Target, the DNA replication protein DnaC from Actinomycetes: MAISAAEVDDRSERRRTRRINDAHFPRLKRLADFKVEQVPGLQPAQLATLAKGGYLAAGEPVVLLGDSGTGKSHLLIGLGLAACEQGRRVRYVTTAQLVNELVEAADERVLSRVVGRYGRLDLLLLDEVGYVKIDPRGAELLFQVITEREERASIGLATNLPFSEWGSVFTDARLVAAIVDRVTFNAHIIETGSQSYRLGSKTKPQPT

Starting design, a 63-residue minibinder: REYLDAFREMSEDNLRRGGKDRLIDLDAFYSIFKQQMEKEGKYTPEEIRRLYEAYEDFRRRMQ

This is the structural model for those sequences.
């Protein structure tokens, strides 16, 4: 029995709508509405390639680095919407929201259920990394979510701090270093701000 | 000593895996562990120097 073209279109639209609703975006910001010229280091072709979702199949991270107001949240949400339209399971959350949810789940003895739910996502969008300090308990719980996903599922994150400064907002040095290691491996790193986050350039630390 | 050992283990694993942004990781590992050692305040200048020397060695090897 053949399904009509109208029936296929209707099922696809309902699926896309469900994925978008489940992602809990704070607002709908499409990549088509992003002013790519505001990010001189990001070419339209690079954005188009990411939007096609090849990184999702490979489970590769996407990291947006830049100051507040440089378009990180728009890009993050836009990539999430594109993934939803491809049928991917997406969730958007701020870092503080995720940590609070995980702490509450641990206190209510349902942590495994919540970590598993995040583990089944194709894309976890983690916004505002570095905005608030995360204590050792919160960092440990966040690490469990990241580890649950490590080899199979992409994380997209937005941060205003160079990775070298993450020790200032995460209070467990070994754990934060492990988190950095996980989120940067084979990552697509995009600098959206005026501040340079150069690879291997003049950022060499000095001894004191 | 535990931070120097952790730095070496993470940096060696990072080098072995061959990530495209491994220098960013190396810089982050060094800064995070150095800051923690300074905050605890129980490490000699020689111990902090050895962390720096390990960092320089890995940086050369990763380039």

The site on DnaC centred on a helix bearing Ala173, Arg174, Val176, Ala177, Asp181 and Thr184. It also took in Phe163 and Ser164, the loop from Phe185 to Ala187, the strand residue Ile189 and the C-terminal tail. The binder's first two helices lay against the central target helix, the loop between them reached target Ala187 and Ile189, and its third helix met the tail.

All structures and outcomes described here were predicted by computation, and none was measured. Each variant carried one edit to the binder and was compared with the parent, meaning the best design up to that point.

## Variant 1: E38Y

Glu38, in binder helix 2, only grazed target Thr208 before its replacement by tyrosine. The variant was predicted to bind far less tightly than the parent and was set aside. It could not be placed on the target with confidence, and the marginal original contact did not explain so large a loss.

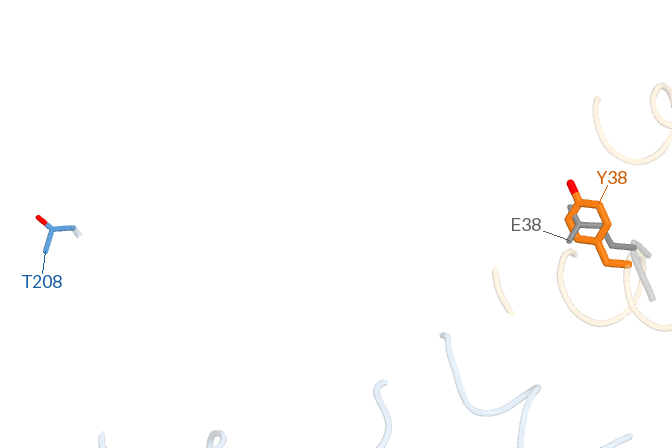
Close-up of E38Y, with the old side chain in gray, the new one in orange and target Thr208 in blue. Here and below, any dashes link polar atoms that lie close in one sampled model; a bond that most other predictions lack is treated as absent in the text.

## Variant 2: D25M

Asp25, in binder helix 2, hydrogen-bonded to target Thr184 and lay near the like charge of target Asp181. With D25M, predicted binding improved, and the variant became the parent. Methionine packed against both target residues, while binder Asn14 lost its hydrogen bond to Asp181 and binder Lys20 its contact with target Asn186. Replacing charge repulsion with neutral packing probably outweighed the lost interactions.

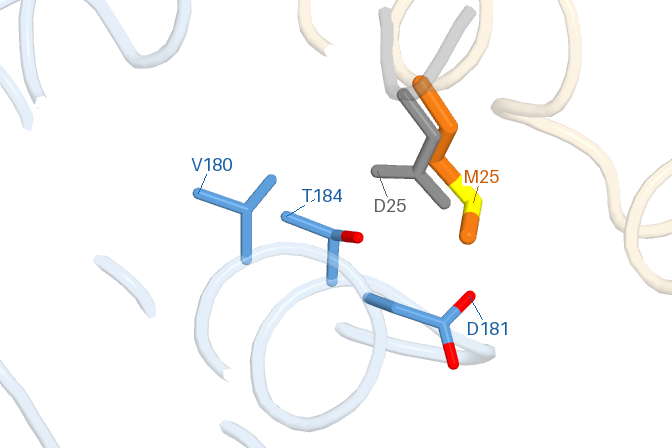
The D25M edit with target Val180, Asp181 and Thr184.

## Variant 3: R17T

Arg17, in binder helix 1, formed a salt bridge with target Asp181 and rested against target Phe185. The prediction for R17T was much worse binding, so arginine stayed. Threonine still touched Phe185 but could not form the salt bridge. That loss was the likely cause, and it was not offset by binder Asp13 no longer lying near the like charge of Asp181.

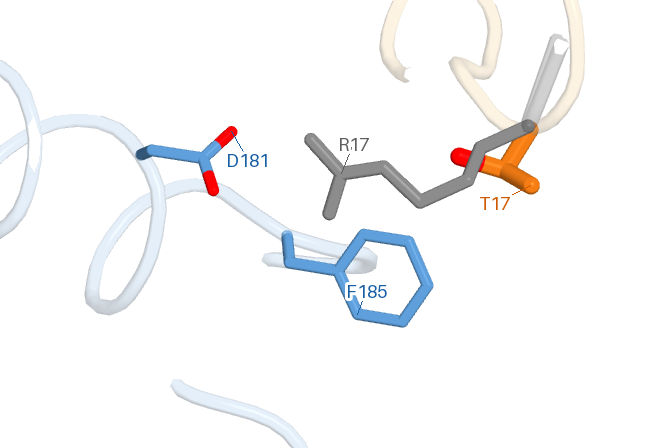
The R17T edit with target Asp181 and Phe185.

## Variant 4: R17V

R17V put valine in place of the same arginine, the partner of target Asp181 and Phe185. With this edit in the sequence, expected affinity was far lower, and the parent was kept. No reliable bound arrangement emerged, so the new contacts were unknown, although a short, nonpolar side chain could not have preserved the charge pair.

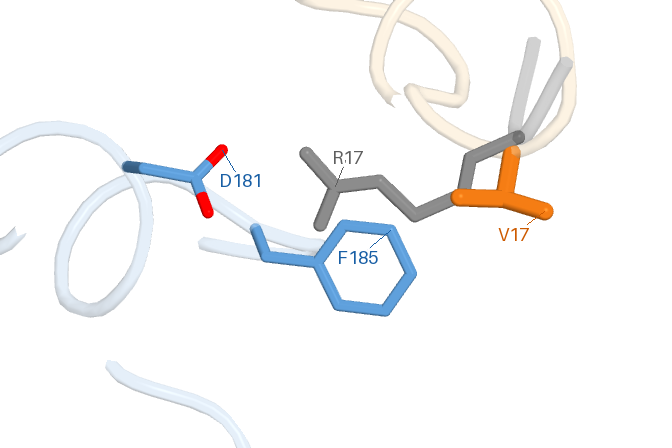
The R17V edit with target Asp181 and Phe185.

## Variant 5: E38K

E38K reversed the charge of binder Glu38, which lay just within reach of target Thr208. Modelled in complex, the variant seemed no different from the parent as a binder and was not adopted. Lysine touched Thr208 just as lightly, suggesting that the sign of the charge mattered little at this peripheral position.

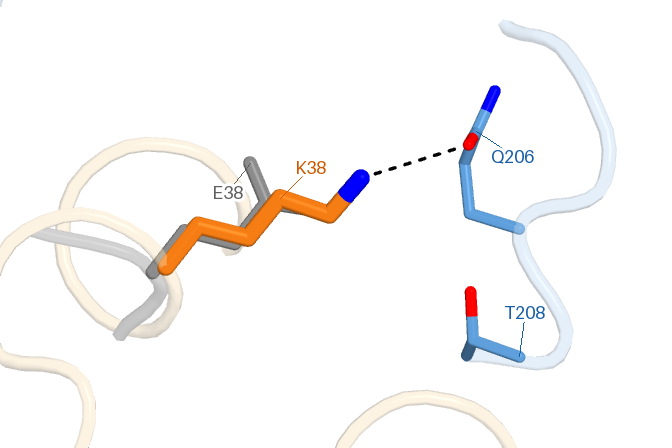
The E38K edit with target Gln206 and Thr208.

## Variant 6: F29N

Phe29, in binder helix 2, lay against Ala177 and Asp181 on the central target helix. F29N was a large regression in predicted binding and was dropped. Asparagine kept contact with Ala177 and gained a hydrogen bond to Asp181. That bond apparently could not replace the broad surface of the ring, perhaps because polar groups must shed water to enter an interface.

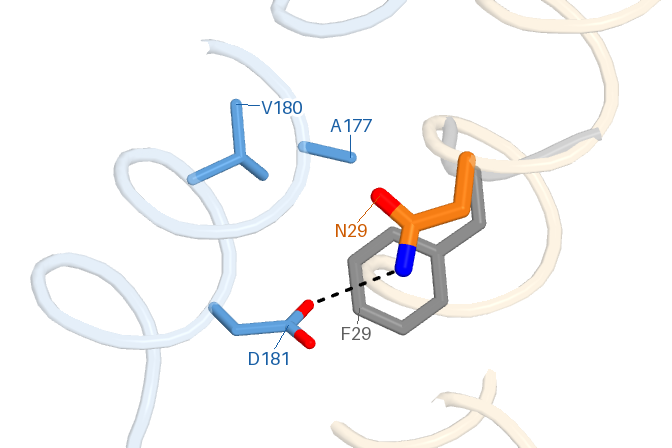
The F29N edit with target Ala177, Val180 and Asp181.

## Variant 7: S31Q

Ser31, in binder helix 2, sat against target Ser164. The S31Q variant was predicted to bind more tightly than the parent, and the edit was carried forward with D25M. Glutamine also packed against Ser164, while binder Lys34 lost its hydrogen bond to the backbone of target Gln206 and binder Tyr52 left target Pro207. The longer side chain may have fitted Ser164 better, but the contacts did not clearly explain the gain.

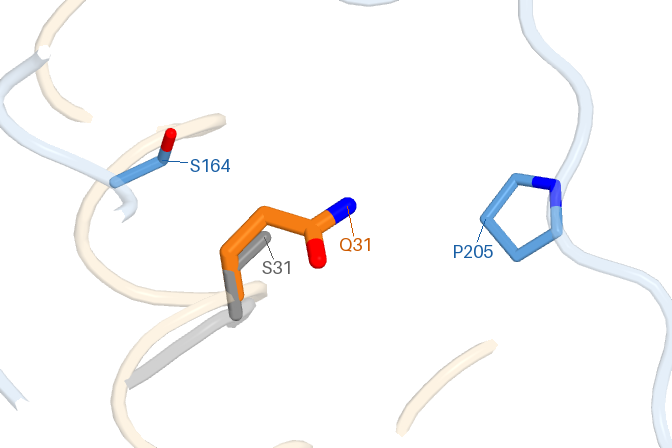
The S31Q edit with target Ser164 and Pro205.

## Variant 8: E2S

Glu2, in binder helix 1, packed against target Arg174 in this parent. With E2S, computed binding held about steady, and the parent was unchanged. Serine scarcely reached Arg174, but the backbone of binder Arg1 gained a hydrogen bond to it, which may have compensated for the lost packing.

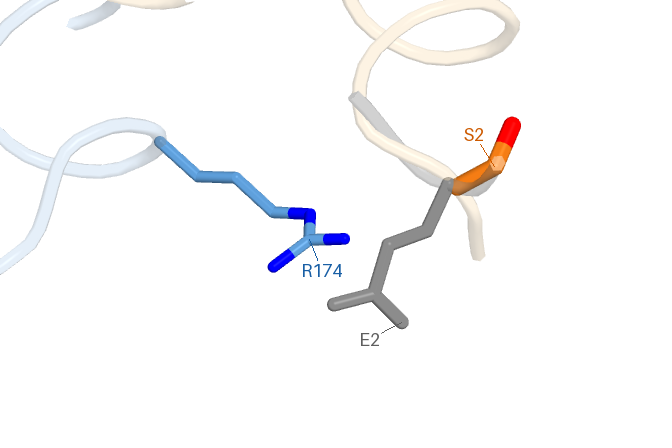
The E2S edit with target Arg174.

## Variant 9: Y52R

Tyr52, in binder helix 3, now had no persistent contact with the target. The prediction for Y52R was essentially no change in binding, and the edit was not kept. Arginine found no lasting partner either, consistent with a position that contributed little to the interface.

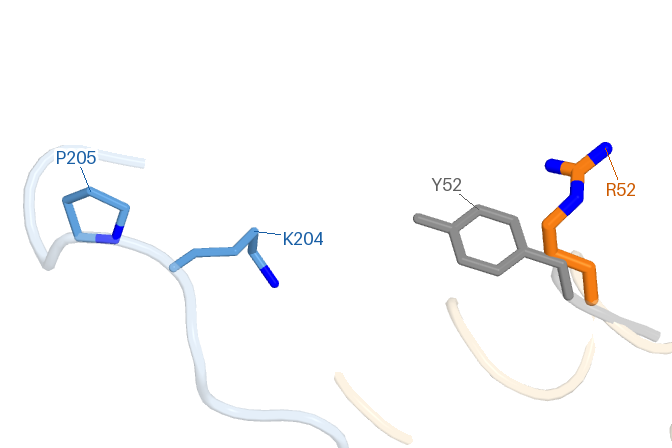
The Y52R edit with target Lys204 and Pro205.

## Variant 10: L23F

Leu23, near the start of binder helix 2, made no consistent target contact. Once phenylalanine took its place, expected affinity was lower, and leucine was retained. The ring packed against Gly200 and Lys202 in the target's tail. These added contacts did not account for the decline, although restraining a possibly mobile tail could have carried a cost.

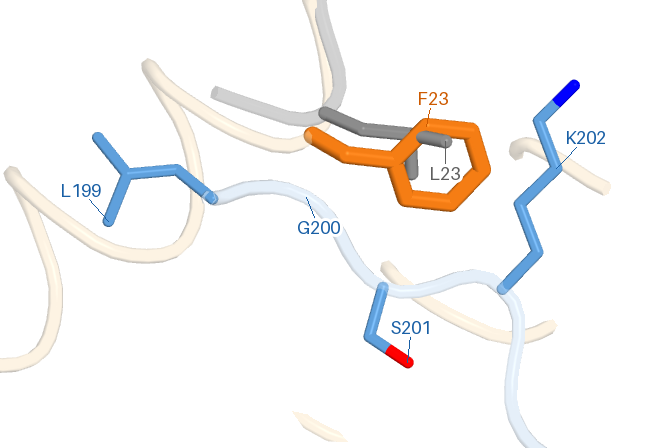
The L23F edit with target Leu199, Gly200, Ser201 and Lys202.

## Variant 11: R17F

R17F substituted an aromatic ring for binder Arg17, which still paired with target Asp181 and leaned on target Phe185. The modelled variant appeared to be a much weaker binder and was discarded. Phenylalanine only brushed Phe185, and the salt bridge was gone. Binder Met25 also lost contact with Asp181, and binder Phe29 with target Ala177, suggesting that the disturbance spread into the neighbouring packing.

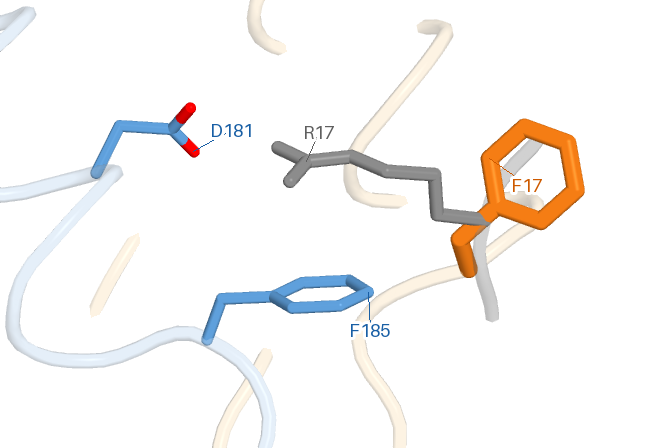
The R17F edit with target Asp181 and Phe185.

## Variant 12: R17V

R17V was made again, now in the parent carrying S31Q, where Arg17 had the same contacts with target Asp181 and Phe185. Predicted binding fell far below that of the parent, which was retained. Valine made only glancing contact with Phe185. Loss of the salt bridge, common to threonine, valine and phenylalanine, was the simplest explanation for the results at this position.

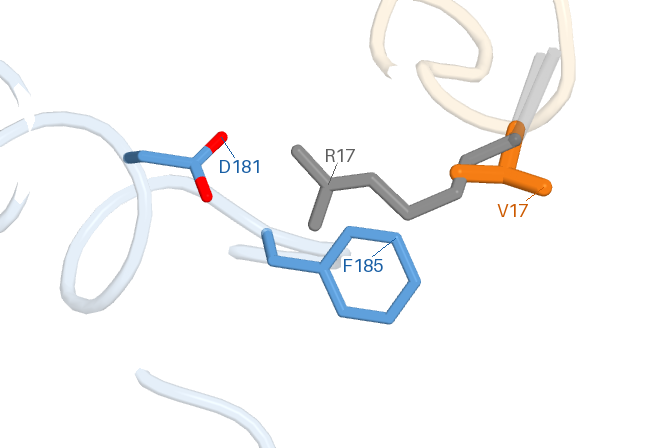
The R17V edit beside target Asp181 and Phe185.

## Variant 13: L23P

L23P placed proline at binder Leu23, which had no regular partner on the target. The variant was predicted to bind far less tightly and was set aside. Proline likewise stayed clear of the target. Binder Met25 lost its packing against target Asp181, although binder Asn14 regained a hydrogen bond to that residue and binder Tyr52 met target Gln206 and Pro207. Proline restricts the backbone and lacks an amide hydrogen, so it may have distorted the start of helix 2.

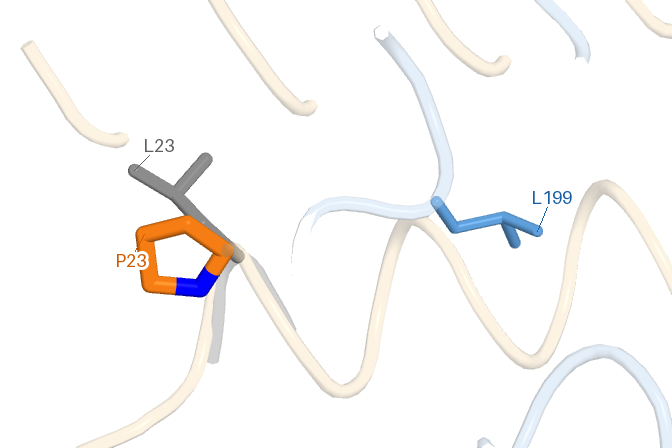
The L23P edit with target Leu199.

## Variant 14: I24W

Ile24, in binder helix 2, rested on target Leu199 in this parent. With I24W, computed binding deteriorated, and isoleucine stayed. Tryptophan reached target Phe163, Thr184, Ile189 and Arg198, but binder Ala28 lost contact with Phe163, and binder Phe29 with target Ala177. The bulky ring probably made its own contacts at the expense of the fit further along the helix.

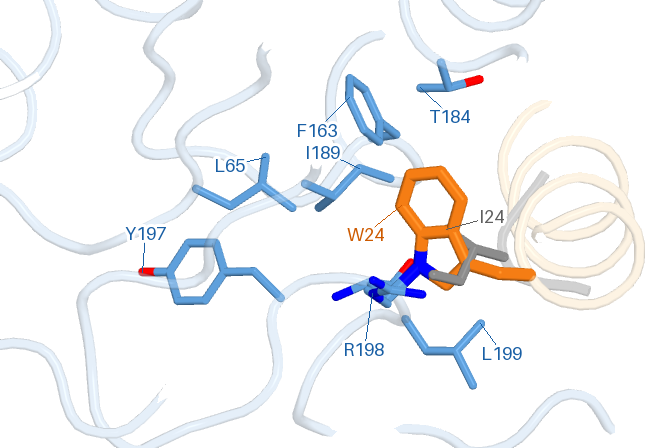
The I24W edit with target residues including Phe163, Thr184, Ile189, Arg198 and Leu199.

## Variant 15: D21N

Asp21, in the loop between binder helices 1 and 2, packed against target Ile189. The prediction for D21N was better binding, and the edit joined D25M and S31Q in the parent. Asparagine kept that contact and hydrogen-bonded to the backbone of target Thr184 and Ala187, while binder Lys20 again touched target Asn186. The likely reason was that an amide, unlike a carboxylate of similar size, can donate hydrogen bonds to backbone carbonyls.

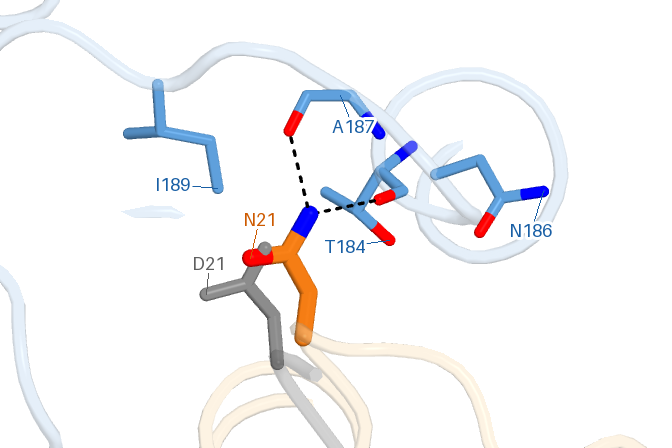
The D21N edit with target Thr184, Asn186, Ala187 and Ile189.

## Variant 16: Q35D

Gln35, in binder helix 2, made only faint contact with target Ser164. With Q35D in the sequence, expected affinity was about the same, and the edit was not adopted. Aspartate also just skimmed Ser164, so the position was probably too peripheral for the shorter, charged side chain to matter.

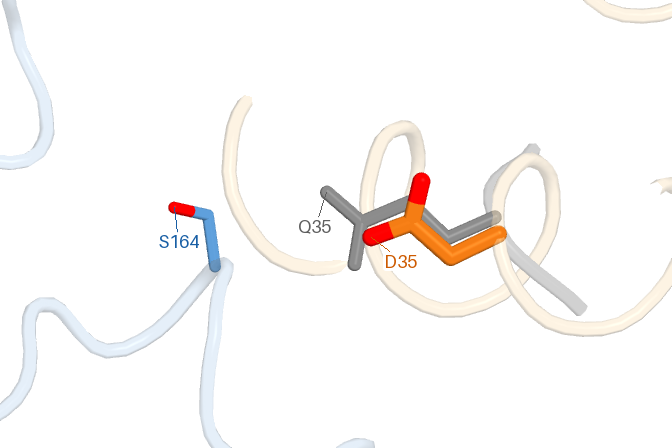
The Q35D edit with target Ser164.

## Variant 17: Y3F

Y3F removed the hydroxyl from Tyr3 in binder helix 1, a residue that lightly touched target Ala173. The modelled variant seemed to bind about as well as the parent, which was kept. Phenylalanine packed against target Arg174, but neither this contact nor the hydroxyl appeared to contribute much.

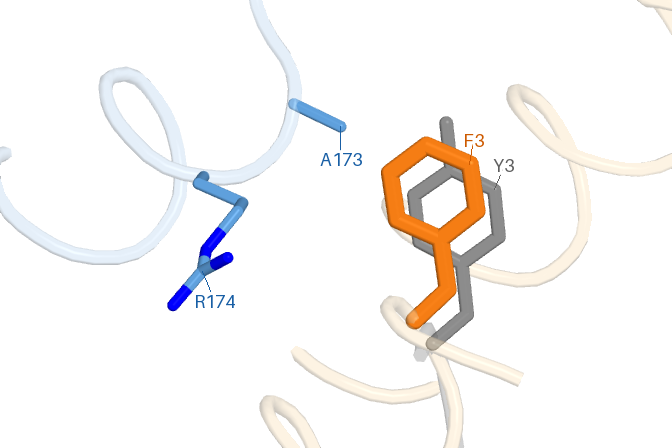
The Y3F edit with target Ala173 and Arg174.

## Variant 18: Y52R

Y52R was repeated in the parent carrying D21N, where binder Tyr52 grazed target Lys204 and Gln206. Predicted binding showed no appreciable change, and tyrosine remained. Arginine packed against target Pro207 and Thr208 and hydrogen-bonded to the Thr208 backbone. Contacts at the very end of the target chain may have been too exposed or mobile to add much.

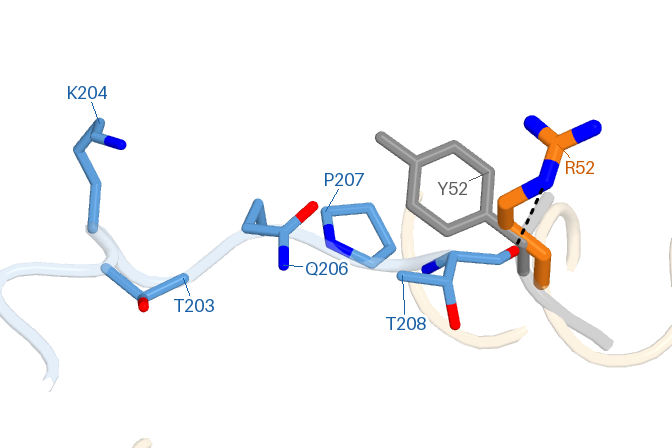
The Y52R edit with target Lys204, Gln206, Pro207 and Thr208.

## The resulting design and its interface

The best design overall carried D21N, D25M and S31Q: REYLDAFREMSEDNLRRGGKNRLIMLDAFYQIFKQQMEKEGKYTPEEIRRLYEAYEDFRRRMQ

It was predicted to bind far better than the starting design, and its interface was modelled with confidence.

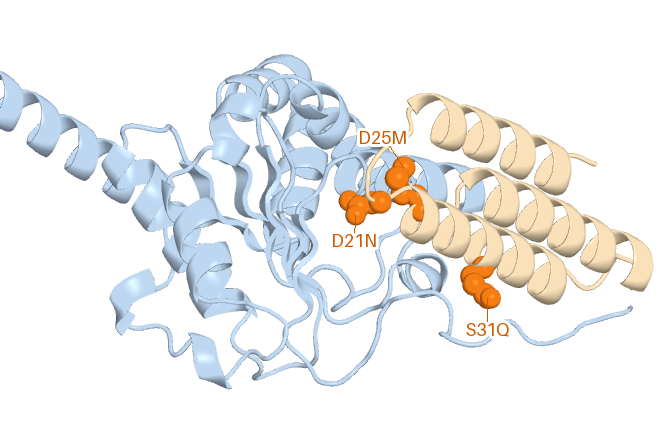
The whole final complex, with the target in pale blue, the binder in pale orange and the side chains changed by D21N, D25M and S31Q as orange spheres.

The predictions favored a binder organised around target Asp181, with arginine at position 17 to pair with its charge and a neutral, hydrophobic side chain such as methionine at position 25 to pack beside it. They also favored an aromatic ring at position 29 against target Ala177 and Asp181, a hydrogen-bond donor such as asparagine at position 21 for the target backbone at Thr184 and Ala187, and glutamine over serine at position 31 beside target Ser164. Binder Met10, Ile32 and Phe33 covered the nonpolar patch of target Ala173, Val176 and Ala177, although no variant tested them.

The predictions disfavored an acid at binder position 25, uncharged replacements at 17, a small polar residue at 29, tryptophan at 24, phenylalanine or proline at 23 and, for unclear reasons, tyrosine at 38. The edits tried at positions 2, 3, 35 and 52 made little difference, and added contacts with the target's tail brought no predicted gain. Overall, the models favored complementary charge and close packing on the central target helix, supported by hydrogen bonds to the backbone where that helix ran into a loop.